The starting design was a 68-residue minibinder that laid two helices against a globin from an unclassified Phenylobacterium.

Target sequence: MSDLVAQSLEAVAEKVGDPGSRIYARLFAAFPDMEPLFWRDASGSIRGEMLAVAFQCLLDLDGAYAENFIRAERLNHDGFGVDPVAFQSFFPIVMETCREILADDWTGEMQTAWDQRLRRIAALTLGGA

Starting binder: QSRVERYFEQYIEANEELSELLKEIRKDPSITPEEKQEAAQVFLRLFVLLTRILRELMAEEAAEEAAQ

A model of the two together, with the target as the first chain:
Amino acid sequence: MSDLVAQSLEAVAEKVGDPGSRIYARLFAAFPDMEPLFWRDASGSIRGEMLAVAFQCLLDLDGAYAENFIRAERLNHDGFGVDPVAFQSFFPIVMETCREILADDWTGEMQTAWDQRLRRIAALTLGGA
Amino acid sequence: QSRVERYFEQYIEANEELSELLKEIRKDPSITPEEKQEAAQVFLRLFVLLTRILRELMAEEAAEEAAQ
């Protein structure tokens, strides 16, 4: 199976390198109550590690531990008082950021692959295992 | 059961307990906002470190399986 989500992420990295700052800017614009959680993350390492988990889930959703990572992230965000809607919006925000970066290089086939991947992730975050 | 599976089970249990403690801390008016923020930050750093360790162990498992 071609993995257009992986191809999109490779193209993003080639074009801008790490899209993390753009992803978190979009997240905080949509959910400003999340920004104070990172006020002591001066190096950005906490945000970077959380994004690495998100990319791993996007790229290896059939992996043995994908559901465990998603469940752990959901529990963590619940502990911090993060609105479930904000938690559920993280992966769509990643997609929107990648689409914006790729611009004319974003294809309808990419959109379809991302929509399918995000529906699978949403099912894991809502249903739990 | 693999080592990674055991660690994930323990991690989920710990996260559940700590999440409940953080919720109680947030509600407690005798705890200062700074203390509430610091408690959350320490847990977040621990959580991120443990998640990274689990990701590294998963990568080792996958590499061993691919080499066989």

Every structure and binding effect described here was computed, and none was measured.

Binder helix 1 ran along the target from Y65 to F80. Near one end, binder F8 lay against target Y65, N68 and F69, and near the other, binder L22 met target G79 and F80. Helix 2 placed L44 against target I46 and F80, and F47 against target A72, E73 and N76. Salt bridges joined binder K23 to target D78, binder E38 to target R40, and binder R52 and R55 to target E49.

Each candidate made one binder edit to the parent sequence, meaning the best design up to that point.

## Candidate 1: L44->M

Incorporating L44->M was predicted to leave affinity about the same. On helix 2, methionine kept leucine's contacts with target I46 and F80 and also reached target L37. One medium-sized hydrophobic side chain apparently served as well as the other, and the parent sequence kept L44.

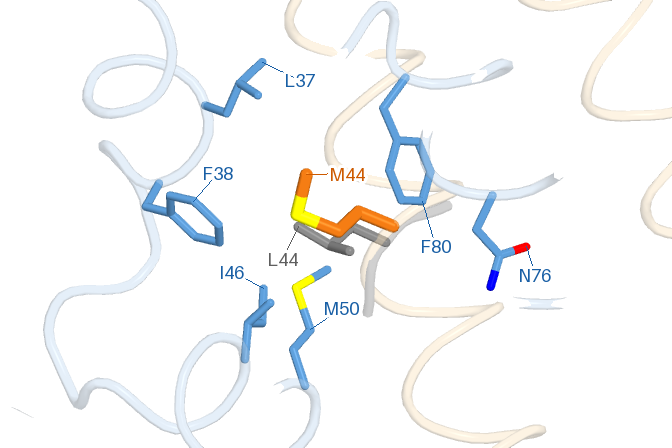
Binder L44->M near target L37, F38, I46 and F80, with the old side chain in gray, the new one in orange and target residues in blue. Each close-up shows one of several predicted models, with close polar atoms joined by dashes; the text follows the consensus of the predictions, so the two can differ.

## Candidate 2: E5->L

With E5->L installed, the design was modelled as an equivalent binder. Both side chains rested against target Y65 from the start of helix 1. Trading a charge for a hydrophobic group seemed to add little beside that ring, and the edit was not kept.

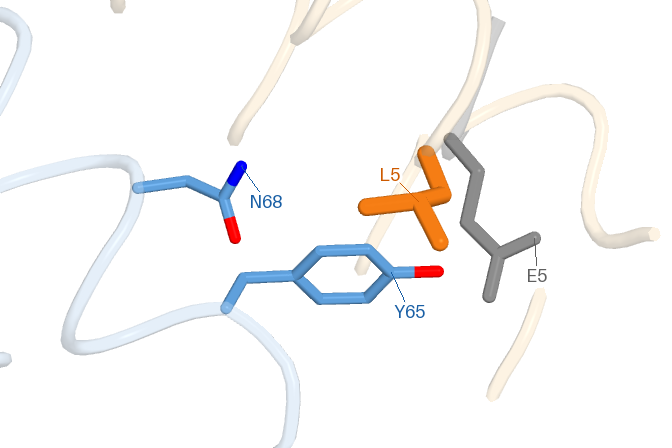
Binder E5->L beside target Y65 and N68.

## Candidate 3: Q37->K

Q37->K in the binder was expected to raise affinity for the target greatly. Early in helix 2, glutamine had touched target W39 and hydrogen-bonded to the backbone of target P36. Lysine kept only the W39 contact.

Elsewhere, binder E38, Y11 and N15 gained contacts with target W39, F69 and A72, respectively, while binder S2 and E5 let go of target Y65 and binder E16 left target L75. Lysine's long, positively charged side chain can suit a tryptophan ring, though the benefit may also have come from this wider resettling. This candidate became the parent sequence.

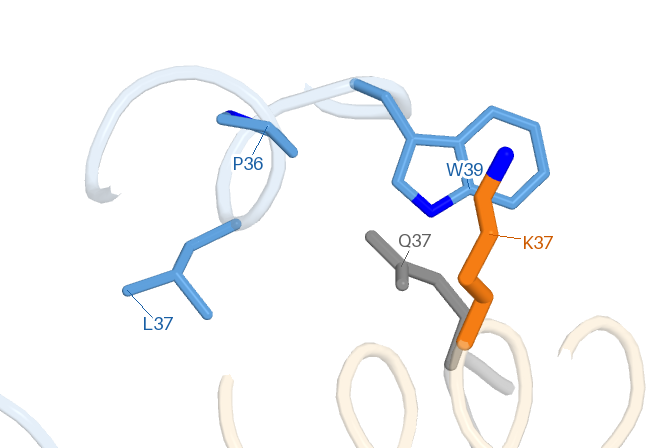
Binder Q37->K with target P36, L37 and W39.

## Candidate 4: I12->V

Incorporating I12->V sharply reduced predicted affinity. Isoleucine on helix 1 had reached target R71 and A72, whereas valine touched target N68 instead. Valine is only one carbon smaller, which suggested that reach mattered here as well as hydrophobicity. I12 stayed.

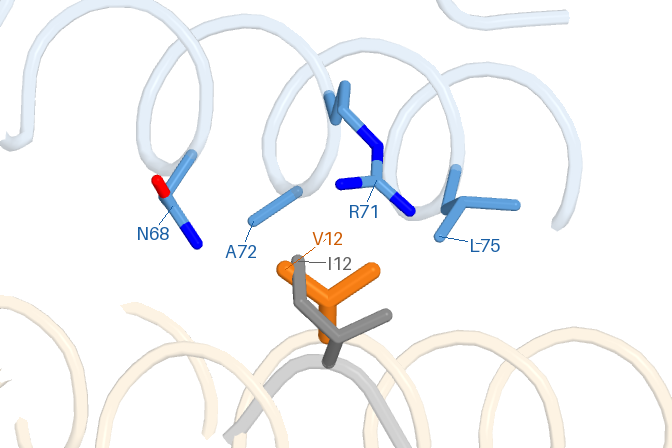
Binder I12->V among target N68, R71, A72 and L75.

## Candidate 5: E5->Q

With E5->Q installed, the design was predicted to be an inferior binder. E5 had no stable target contact in this parent sequence, and glutamine picked one up with target Y65. A few other contacts formed too, but binder Y11 lost target F69, binder N15 lost target A72, and binder S19 lost its hydrogen bond to the target G79 backbone. Those losses along helix 1 may have outweighed the gains, and the edit was dropped.

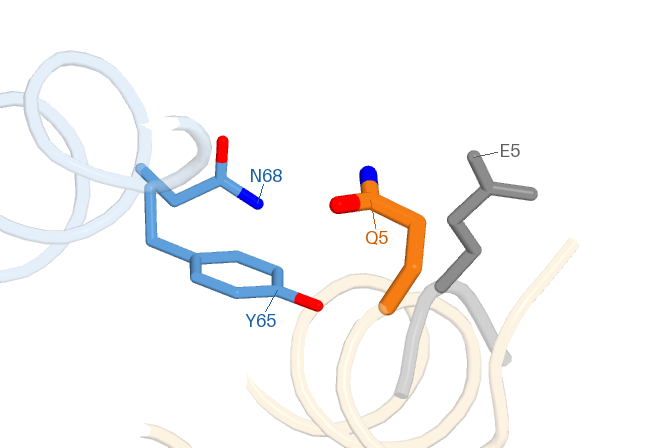
Binder E5->Q next to target Y65 and N68.

## Candidate 6: M58->V

M58->V was expected to leave affinity for the target intact. Late in helix 2, valine touched target Y65 and F69 as methionine had. The surrounding changes looked like an even trade: gains included a salt bridge from binder R55 to target E49, while binder Y11 lost target F69 and binder N15 lost target A72 and L75. The parent sequence was unchanged.

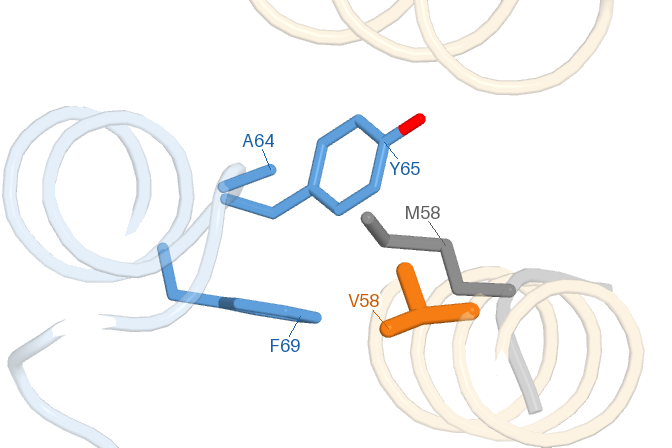
Binder M58->V with target A64, Y65 and F69.

## Candidate 7: R55->F

Incorporating R55->F lowered computed affinity. On helix 2, arginine had lain against target A52, V53 and F69 while hydrogen-bonding to target Q56. Phenylalanine touched all of these but could not make that bond. Binder Y11 and T51 also lost target F69, and binder F43 lost target F80. A flexible chain with a polar tip probably suited this mixed surface better than a rigid ring, and R55 was retained.

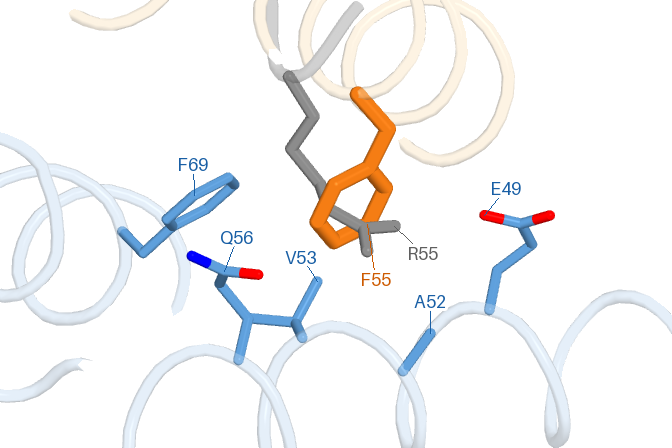
Binder R55->F facing target E49, A52, V53, Q56 and F69.

## Candidate 8: L44->R

With L44->R installed, the design was modelled as a weaker binder. In this parent sequence, leucine contacted target F38, I46 and F80. Arginine lost F38, and binder Q41 lost its hydrogen bond to the target L37 backbone. Placing a charge among hydrophobic side chains likely carried a cost, and the edit was discarded.

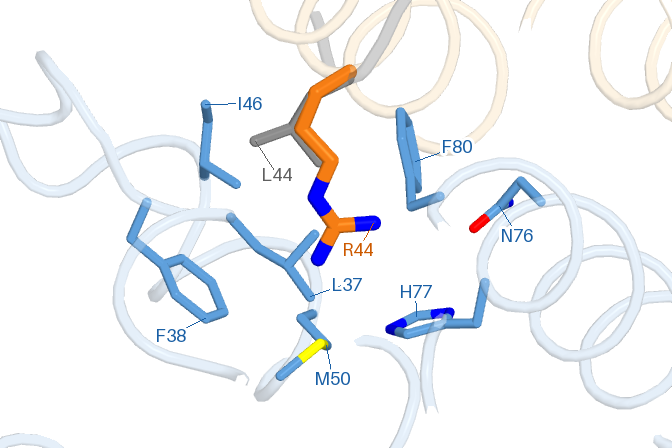
Binder L44->R amid target F38, I46, M50 and F80.

## Candidate 9: F8->M

F8->M in the binder was expected to raise affinity. Methionine on helix 1 met the same target residues as phenylalanine, namely Y65, N68 and F69, and binder E5 regained target Y65. A flexible side chain may have fitted against the target's aromatic rings more comfortably, although the contacts alone hardly explained the gain. The edit joined K37 in the parent sequence.

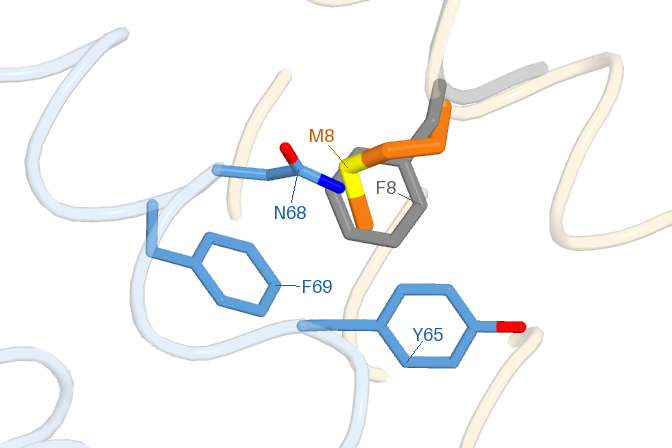
Binder F8->M alongside target Y65, N68 and F69.

## Candidate 10: L22->Q

Incorporating L22->Q was predicted to reduce affinity by a large margin. Glutamine still reached target G79 and F80 from late in helix 1, but binder K23 lost target G79 and binder N15 lost target A72. A polar amide was presumably a poor substitute for leucine's hydrocarbon against the target's F80 ring. L22 stayed.

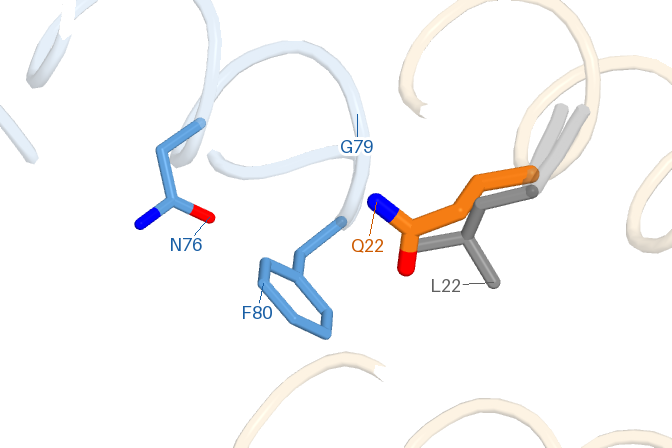
Binder L22->Q near target N76, G79 and F80.

## Candidate 11: R52->P

With R52->P installed, the design was computed to be a far inferior binder. Arginine had formed a salt bridge with target E49, and the proline variant could not be placed reliably on the target, so its contacts were unknown. Proline lacks the backbone NH that a helix relies on, and it probably disrupted helix 2 as well as removing the charge. The edit was rejected.

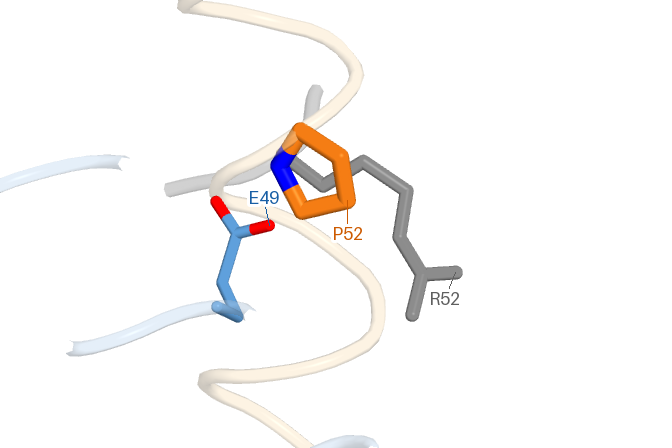
Binder R52->P and target E49.

## Candidate 12: F47->L

F47->L was expected to lower affinity for the target steeply. From the middle of helix 2, both side chains touched target N76 and F80. Among the changes nearby, binder R45 lost a hydrogen bond to the target R40 backbone and binder T51 lost target V53. The larger, flat ring may have filled this space in a way leucine could not, and F47 remained.

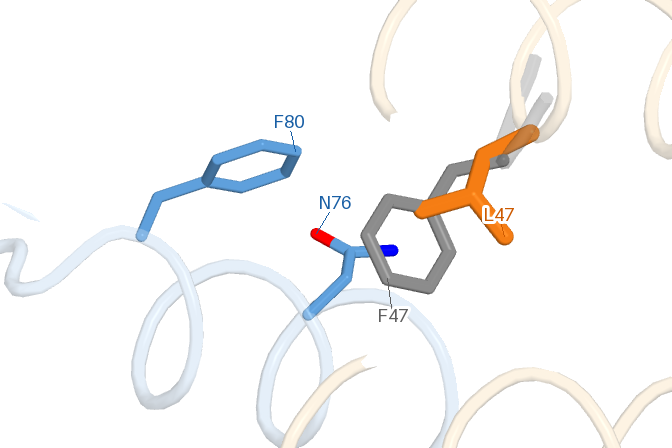
Binder F47->L beside target N76 and F80.

## Candidate 13: L22->A

Incorporating L22->A caused a large drop in predicted affinity. Alanine kept target G79 but fell short of target F80, and binder F47 lost that ring too. Together with the glutamine result, this suggested that binder position 22 needed both bulk and hydrophobicity. The parent sequence again kept leucine.

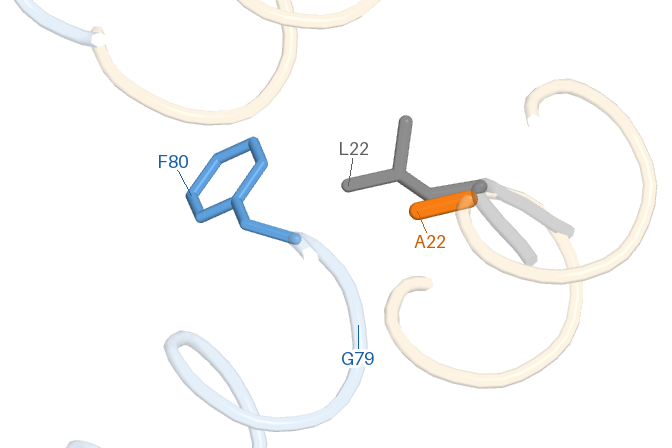
Binder L22->A with target G79 and F80.

## Candidate 14: M58->V

With M58->V installed in the parent sequence that now carried M8, the design was predicted to be a superior binder. Valine again preserved the contacts with target Y65 and F69. Binder E16 gained a salt bridge to target R71 and binder E61 a hydrogen bond to target Y65, while binder N15 lost one to target N76.

The same edit had been neutral in candidate 6, when the binder still had F8. Binder positions 8 and 58 both touched target Y65 and F69, so the residue at one plausibly changed what fitted at the other. V58 was carried forward.

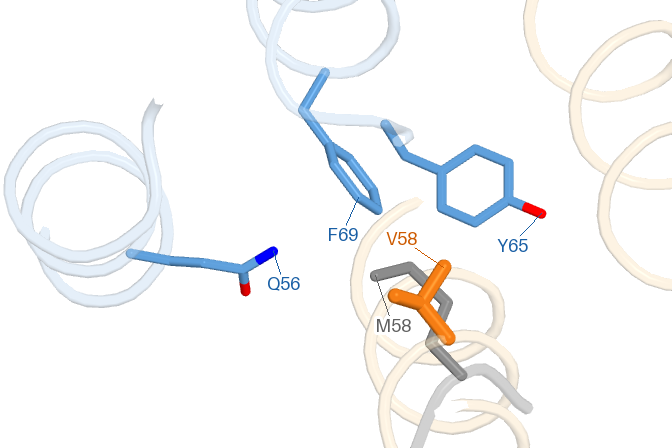
Binder M58->V near target Q56, Y65 and F69.

## Candidate 15: L44->N

L44->N in the binder was expected to lower affinity greatly. Asparagine held on to target I46 and F80 but, like arginine, lost target F38. Binder Q41, F43 and R52 also lost their links to target L37, F80 and E49, respectively. A short polar side chain appeared badly matched to this hydrophobic patch, and L44 was kept.

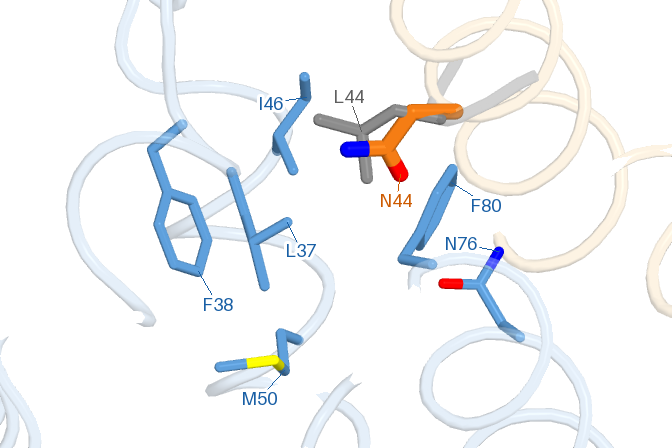
Binder L44->N among target L37, F38, I46 and F80.

## Candidate 16: E5->Q

Incorporating E5->Q left predicted affinity essentially unaltered. Glutamate and glutamine both leaned on target Y65, and no other contacts changed. The penalty seen in candidate 5 therefore seemed to depend on the surrounding sequence, which then lacked M8 and V58. The edit was not adopted.

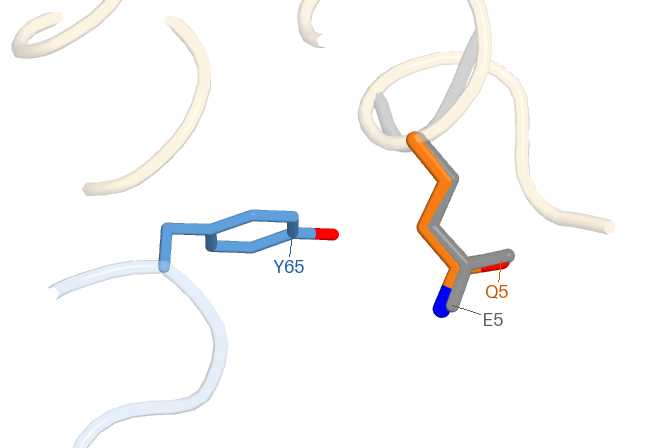
Binder E5->Q beside target Y65.

## The resulting design

The best design was candidate 14, carrying F8->M/Q37->K/M58->V. It was predicted to bind far better than the starting design, and its interface was modelled with confidence.

Final binder: QSRVERYMEQYIEANEELSELLKEIRKDPSITPEEKKEAAQVFLRLFVLLTRILRELVAEEAAEEAAQ

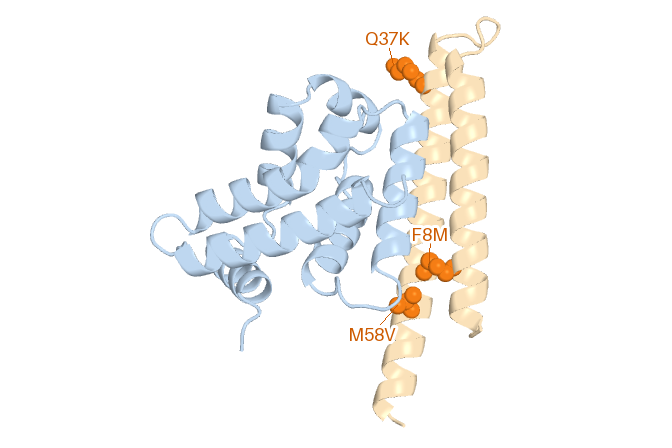
The whole final complex, with the target in pale blue, the binder in pale orange and the side chains that differ from the start as orange spheres.

Around target F80, the predictions favored substantial hydrophobic side chains on the binder: leucine at 22, phenylalanine at 47, and leucine or methionine at 44, which also met target I46. Binder position 12 did better with isoleucine, long enough to reach target R71 and A72. Against target Y65 and F69, smaller hydrophobic residues were preferred, with methionine at binder position 8 and, once that was present, valine at 58.

The predictions also favored long, positively charged side chains at binder K37, beside target W39, and binder R55, hydrogen-bonded to target Q56. Binder E16, K23, E38 and R52 paired with target R71, D78, R40 and E49, respectively, although no candidate isolated the value of those salt bridges. Neither replacement at binder position 5 offered a gain.

The binder edits that the predictions argued against were polar residues at 22 or 44, a positive charge at 44, smaller side chains at 12, 22 or 47, an aromatic ring in place of R55, and proline within helix 2.